Reshaping a minibinder against a helix-turn-helix domain-containing protein

The target is a helix-turn-helix domain-containing protein from Actinomycetes: MTDRLYSVEQVADLLGLHVRTVRSYVRDGKLPAARIGKQYRIAHDELEAFTGLPIPAPQPAEPADRHADVSCIVEIDGVDRGTADRITTLLTASAATRGHGDRPMRVETGYDPARSRLKVILLGGLADTARLLDYMDGVLAS

The starting design is a 65-residue minibinder: GSISVELLDVIRRKDGIVIYLFRVIINTDNGTTEMYVTLYDRDDEDTAEEFKRELRDYFARIFGL

Here is the predicted structure of the unmutated complex.
Amino acid sequence: MTDRLYSVEQVADLLGLHVRTVRSYVRDGKLPAARIGKQYRIAHDELEAFTGLPIPAPQPAEPADRHADVSCIVEIDGVDRGTADRITTLLTASAATRGHGDRPMRVETGYDPARSRLKVILLGGLADTARLLDYMDGVLAS
Amino acid sequence: GSISVELLDVIRRKDGIVIYLFRVIINTDNGTTEMYVTLYDRDDEDTAEEFKRELRDYFARIFGL
């Protein structure tokens, strides 16, 4: 579940309003909201449009503290198609597990059979990138 | 194997965010890894050398170097 959608109660806390007041804004169409099941959810962009001001969201994914983005290219020589397929499958499955939440992990692979070379591109956070590199090294060592 | 970390650029934004661009190159028996790490932080005192050392130690530990 993403943190880009806010409940009525979260909006009330962010704006310093009573929950009843926010509900009236939604009911009156002044604050666009989507219904997901029995709950209304308000998008961050709609909330900023409503106030006319940037809203600092309480999101773990965008702290005021340090974070890092990684663009990683790995070139592996001397790898046969079977091993390249194993690496591709492992990385894709691992990225899907790690891609939930605030920093999706992206993996792209390309195998060149003429050169027996696998190219891997990793885009994501530092810890996820490092973990996937370790997985590749493990497959190559086996 | 070998690992090198190089600071390529420091960009200071007016909102107080400092952006560090690092290049990390790791050579192993199976090939090479080249990565570009973009680090976002509020602190701009001596932070570049600290981050450089942290990145080197982090990947050295992961790759057993």

The site combines a strand with a neighbouring helix. The binder's third strand and the loop before it run along target residues H67 to D77, pairing through backbone hydrogen bonds. Side chains on a strand point to alternate faces, and binder T33, M35 and V37 meet the hydrophobic row of target V74, C72 and V70. The binder's helix covers L126, A130, L133 and D134 on the target's helix. All structures here are modelled, and all effects on binding are computed from them rather than measured.

Each step makes substitutions in the best design so far, beginning with the starting binder.

1. Where does the E34A, R42M, Y58M variant stand relative to the starting design? Result: behind it in predicted binding. In the starting binder, E34 pairs with the backbone of target I73, loop residue R42 forms a salt bridge with target D65, and helix residue Y58 rests on target L126 and A130. Methionine cannot keep the salt bridge, which may matter, but the variant cannot be placed reliably on the target, so the cause is uncertain.

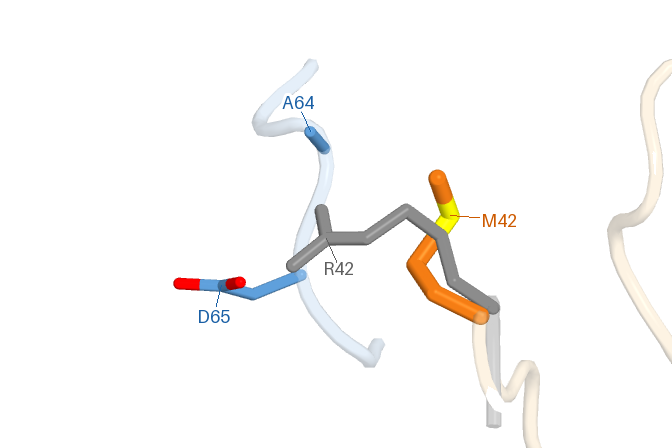
R42M near target A64 and D65, with the variant laid onto the earlier pose, the old side chain gray, the new one orange and the target residues blue. In every panel, a dashed line is a polar contact in that particular model; the text follows the consensus of the predictions, so the two can differ.

2. What happens to binding when F51V and R53Q are introduced? Result: it is predicted to decrease. Neither residue of the binder's helix touches the target steadily beforehand, and the variant has no dependable pose, so contacts do not explain the loss. The starting design stays.

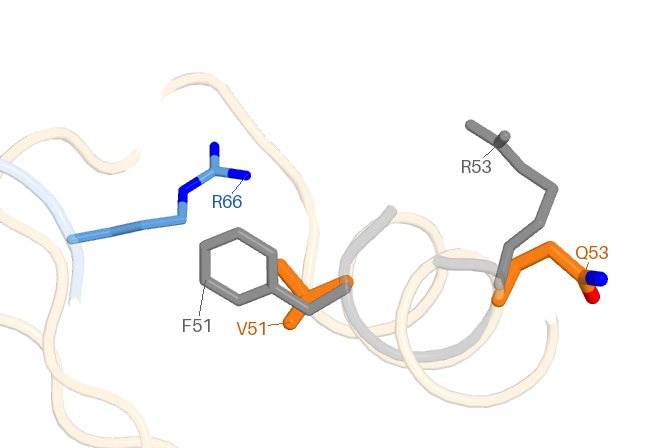
F51V and R53Q with target R66, the variant laid onto the earlier pose.

3. Do N30R, G31M and Y36I give better affinity than the starting design has? Result: yes, far better predicted affinity, and all three are carried forward. Binder G31, at the start of the third strand, only grazes target E75, whereas methionine reaches target V74, I76, D137 and L140. Filling this largely hydrophobic space between strand and helix is a plausible benefit. In the loop, R30 keeps the backbone pairing with target D77 and adds hydrogen bonds to the backbone of G78 and L140. Binder I36 pairs with target S71 just as tyrosine does. The pose shifts, binder F63 meets target D137, and binder D41 and R42 lose their salt bridges. No substitution can take sole credit.

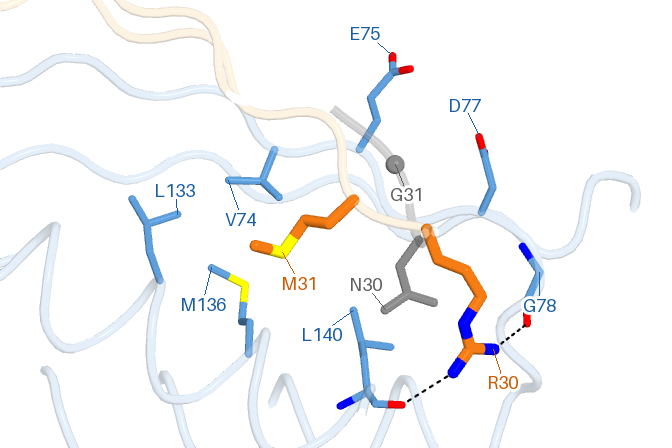
N30R and G31M among target V74, D77, G78 and L140, with the old binder laid onto the new pose.

4. Would the R30K, D43N, F59M variant be preferred over the best design so far? Result: no, it is predicted to bind less well. Binder K30 keeps the backbone pairing but lacks arginine's branched hydrogen-bonding tip, and the bonds to target G78 and L140 disappear. Neutral N43 gives up a loop salt bridge to target R23. In the helix, M59 only brushes target L126, where phenylalanine covers L126 and A130. Any of these losses could contribute.

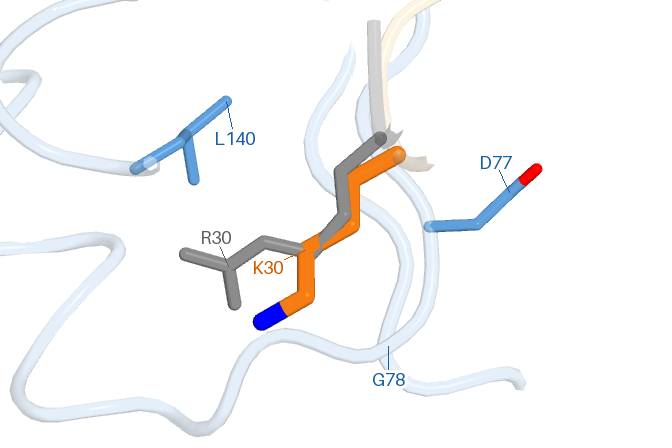
R30K beside target D77, G78 and L140.

5. Would the T33V, I36S variant outcompete the best design so far? Result: plausibly not, as they are predicted to be evenly matched, and neither substitution is kept. Valine resembles threonine in shape and touches the same target residues, V74 and L133. Binder S36 retains the backbone bond to target S71, which needs no particular side chain. Nearby, binder R30 trades hydrogen bonds for a salt bridge with target D137, and M31 exchanges target I76 for M136.

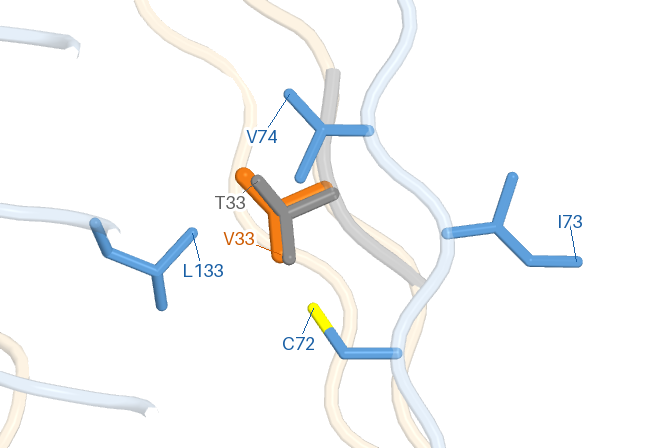
T33V beside target C72, I73, V74 and L133.

6. Relative to the best design so far, is the M31V, D43T variant a tighter or a looser binder? Result: looser, by prediction. The short valine at binder position 31 keeps target I76 but loses V74, D137 and L140, suggesting that reach matters as well as hydrophobicity. Binder T43 also loses the salt bridge to target R23, and the binder's helix sheds contacts with target A130 and D134, so valine may not be the whole cause.

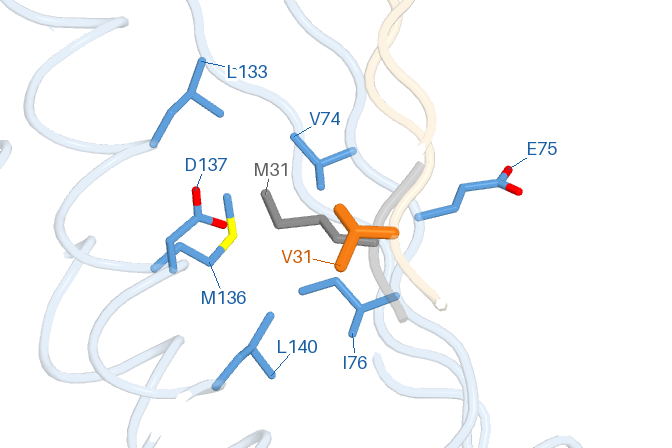
M31V among target V74, I76, D137 and L140.

7. Where does the T33M, D46E variant stand relative to the best design so far? Result: about level in predicted binding, so it is not adopted. The longer M33 still meets target V74 and L133, while binder loop position 46 swaps a glancing contact with target R35 for one with R66. The pose shifts, R30 again trades hydrogen bonds for a salt bridge to target D137, and F59 leaves target A130. Gains and losses may cancel.

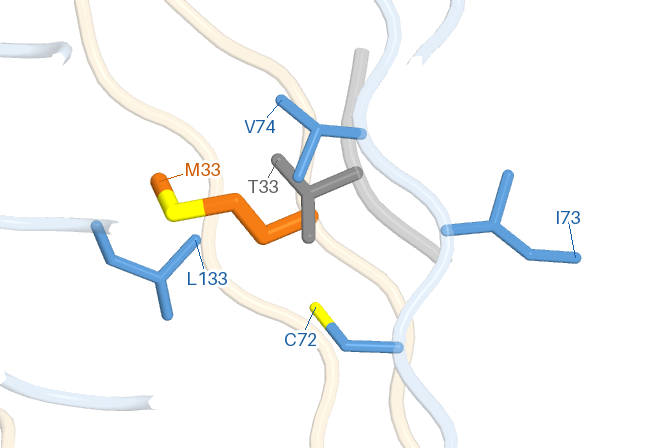
T33M beside target C72, I73, V74 and L133.

8. What happens to binding with T33I and Y58R? Result: it is predicted to increase, and both substitutions are carried forward. Each position keeps its partners. Isoleucine offers target V74 and L133 a fully nonpolar side chain well suited to a strand, and arginine can lay its hydrocarbon stem against target L126 and A130. Elsewhere, binder F51 gains target L126, F59 takes over target L133 from F63, and R30 moves a hydrogen bond from the target's L140 backbone to that of D77. A better overall fit may be responsible, but the two substitutions cannot be separated.

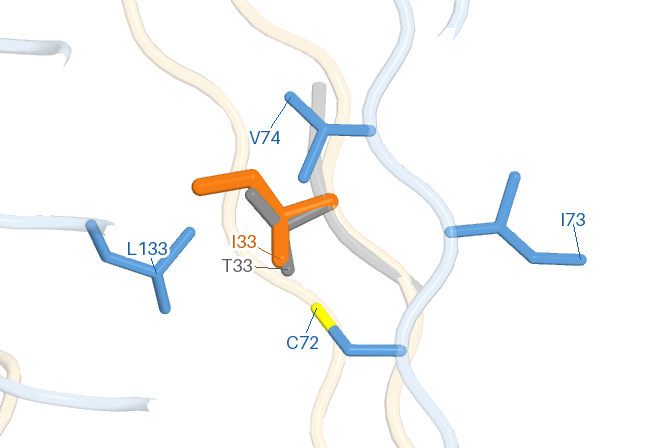
T33I beside target C72, I73, V74 and L133.

9. Do R30N and Y40S give better affinity than the best design so far has? Result: no, poorer predicted affinity. Both binder positions keep their backbone pairing, with target D77 and H67 respectively. However, asparagine loses arginine's additional bonds to target D77 and G78 and its contact with L140, and serine loses tyrosine's packing against target H67. Side chains at the ends of the paired stretch thus seem to add something beyond the pairing itself.

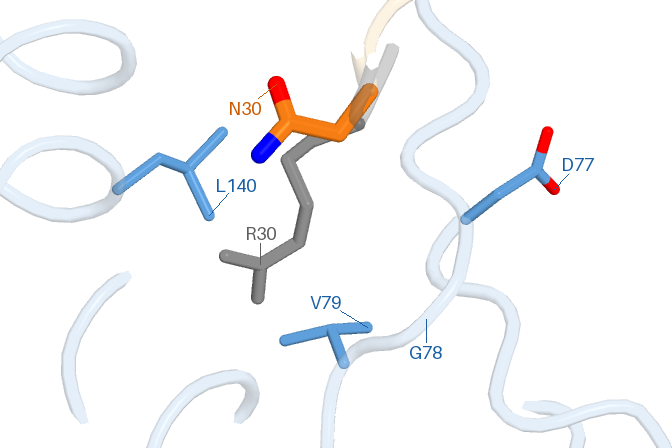
R30N beside target D77, G78, V79 and L140.

10. Would the R30K, D41Q, R58Y variant be preferred for engaging the target? Result: no, the best design so far is expected to bind better. Binder K30 touches target L140 but makes none of arginine's hydrogen bonds, so positive charge alone seems insufficient. Q41, at the strand's far end, hardly reaches target R66. Y58 adds target E62 and P63, and binder D46 gains a salt bridge to target R66, yet F51 and F59 lose target L126 and L133 respectively.

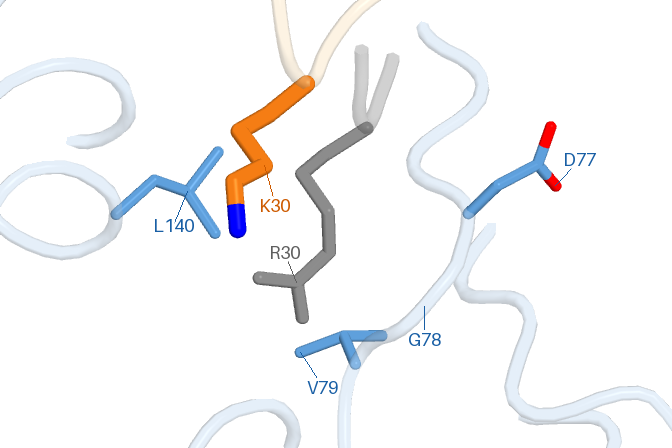
R30K beside target D77, G78, V79 and L140.

11. Would the I36L, L39D variant outcompete the best design so far? Result: no, it is predicted to lose. Binder L36 preserves the backbone bond to target S71. Aspartate might seem a natural partner for target R66, but D39 loses leucine's packing there and forms no salt bridge. Its poor fit to strand geometry may also matter. The pose shifts, and distant binder R30 loses contacts with target D77, G78 and L140.

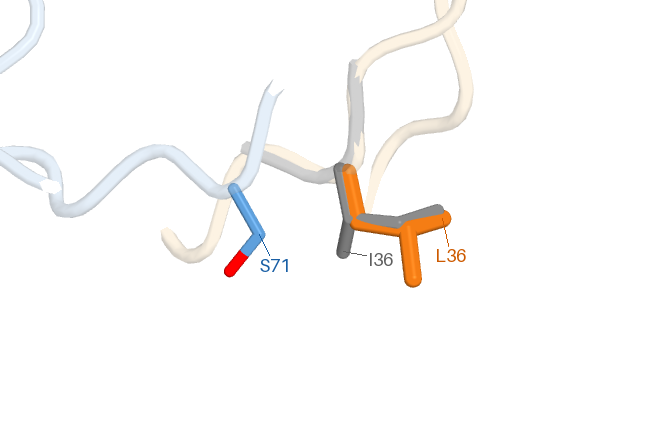
I36L beside target S71, with the old binder laid onto the new pose.

12. Is the V37Q, F63M variant a tighter or a looser binder than the best design so far? Result: much looser, by prediction. Binder Q37 bonds to the backbone of target D69 but gives up valine's packing on V70, probably a poor trade within a hydrophobic row. In the helix, M63 has no lasting contact, where phenylalanine lies against target D137. Binder R30 also loses its additional bonds to target D77 and G78.

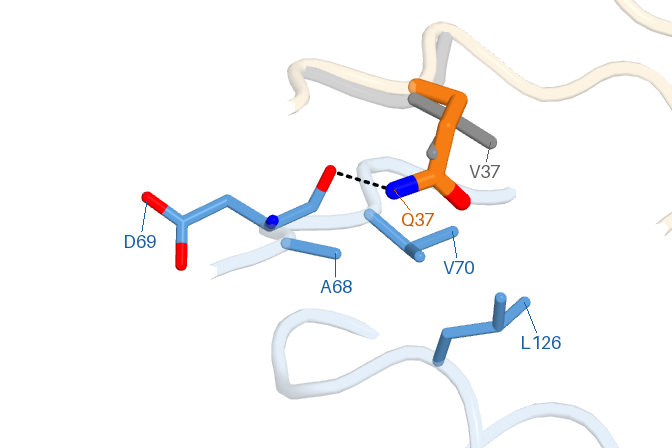
V37Q near target A68, D69, V70 and L126, with the old binder laid onto the new pose.

13. Where does the T32E, M35V, F63V variant stand relative to the best design so far? Result: behind it in computed binding. Binder E32 still pairs with target E75 but brings a negative charge close to D77, which may repel it. The shorter V35 holds target C72 without reaching V70, and V63 loses target D137. Binder R30 also loses its hydrogen bonds, leaving several possible causes.

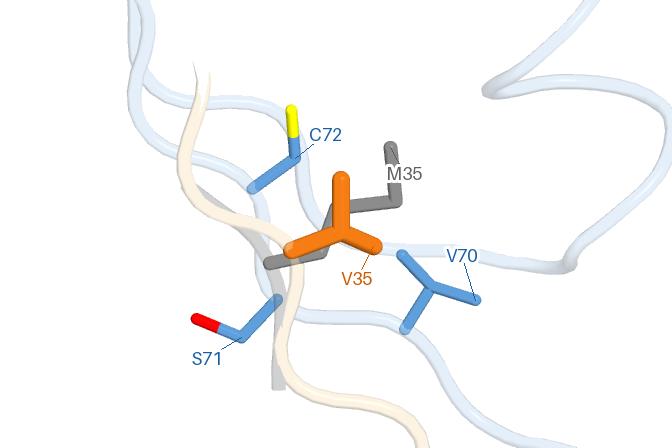
M35V beside target V70, S71 and C72, with the old binder laid onto the new pose.

14. What happens to binding when D41Y, E54L and F63H are introduced? Result: it is predicted to decrease. Target R66 loses its packing with binder D41 and L39, along with the salt bridge from helix residue E54, which leucine cannot make. Binder H63 replaces packing on target D137 with a hydrogen bond involving the backbone. The loosened hold around target R66 is a plausible explanation.

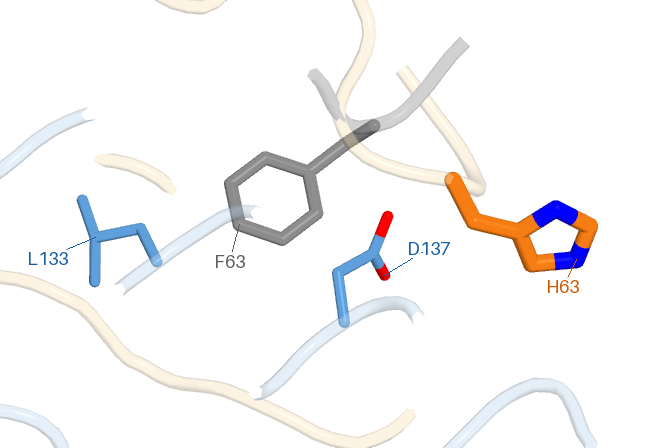
F63H beside target L133 and D137.

15. Do T38I, I62V and F63I give better affinity than the best design so far has? Result: no, poorer modelled affinity. Binder I38 keeps the backbone bond to target D69. At the helix end, V62 touches target L133 instead of A130 and D134, and I63 loses target D137. Smaller side chains may cover the target's helix less well, though binder R30 also loses its additional hydrogen bonds.

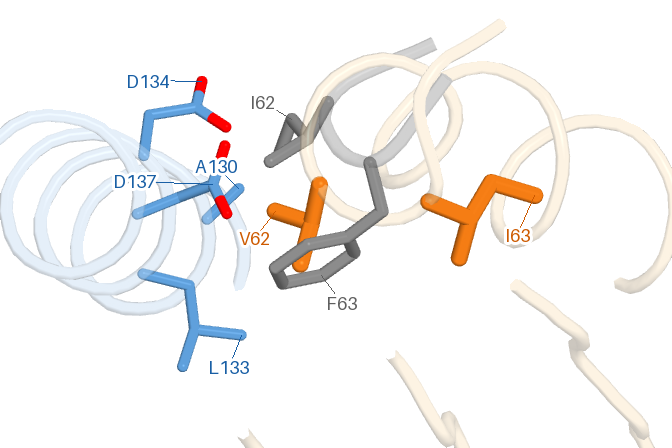
I62V and F63I beside target A130, L133, D134 and D137.

16. Would the R58D, F59I variant be preferred for engaging the target? Result: no, the best design so far is predicted to bind better. Together, binder R58 and F59 cover target L126, A130 and L133, and neither replacement stays in contact. Aspartate lacks a long stem and isoleucine lacks a broad ring, which probably leaves this nonpolar patch poorly covered. R30 again loses its additional bonds to target D77 and G78.

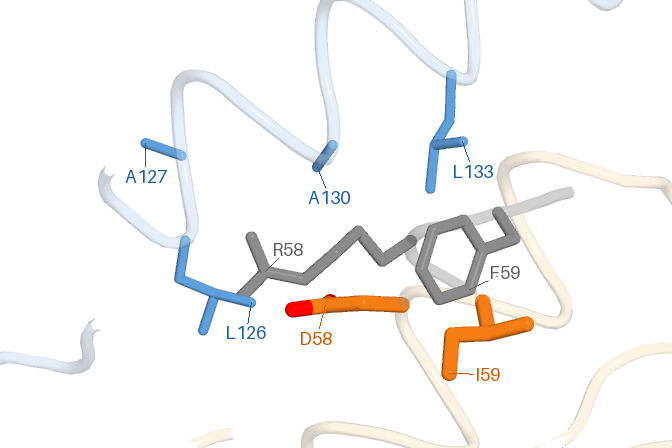
R58D and F59I beside target L126, A127, A130 and L133.

17. Would the N27E, L39D, R58Y variant outcompete the best design so far? Result: no, it is expected to lose. Position 27, on the binder's second strand, has no steady contact either way. Y58 again adds target E62 and P63, but D39 only skims target R66, the salt bridge from binder E54 disappears, and R30 loses its additional bonds. As in step 11, aspartate seems a poor replacement for leucine, although it is never tested alone.

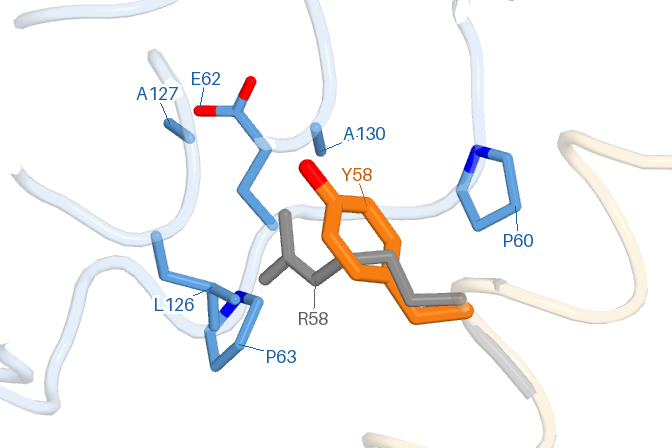
R58Y near target E62, P63, L126 and A130, with the old binder laid onto the new pose.

The best design overall comes from step 8. It carries N30R, G31M, T33I, Y36I and Y58R, has a confidently modelled interface, and is predicted to bind far better than the start.

Its sequence is: GSISVELLDVIRRKDGIVIYLFRVIINTDRMTIEMIVTLYDRDDEDTAEEFKRELRDRFARIFGL

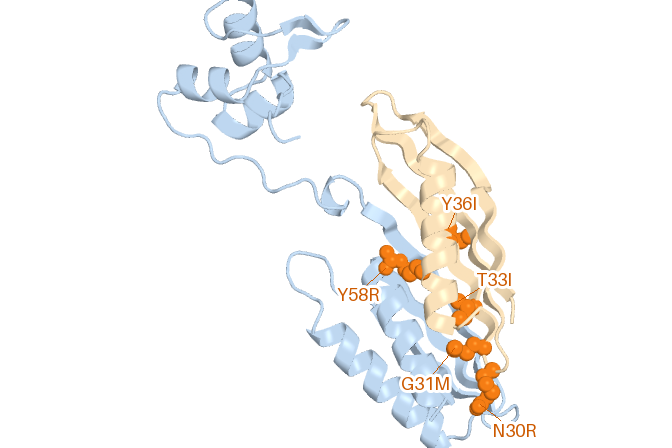
The whole final complex, with the target pale blue, the binder pale orange and the side chains that differ from the start as orange spheres.

The predictions favor a binder strand that pairs along target H67 to D77 and turns hydrophobic side chains toward the groove beside the target's helix. In the binder, that means a long methionine at 31, isoleucine at 33, methionine at 35 and valine at 37. Position 36 appears more tolerant, since it contacts the target through its backbone. At one end, arginine at 30 supplies hydrogen bonds to the target's backbone. At the other, binder L39, D41 and E54 surround target R66, while Y40 lies against target H67. The binder's helix does best with substantial side chains, F51, L55, R58, F59, I62 and F63, covering the target from L126 to D137.

Because every step combines substitutions, these preferences are inferences. The predictions weigh against lysine or asparagine at binder position 30, shorter side chains at 31 and 35, a polar residue at 37, acidic residues at 32, 39 or 58, and giving up the phenylalanines at 59 and 63.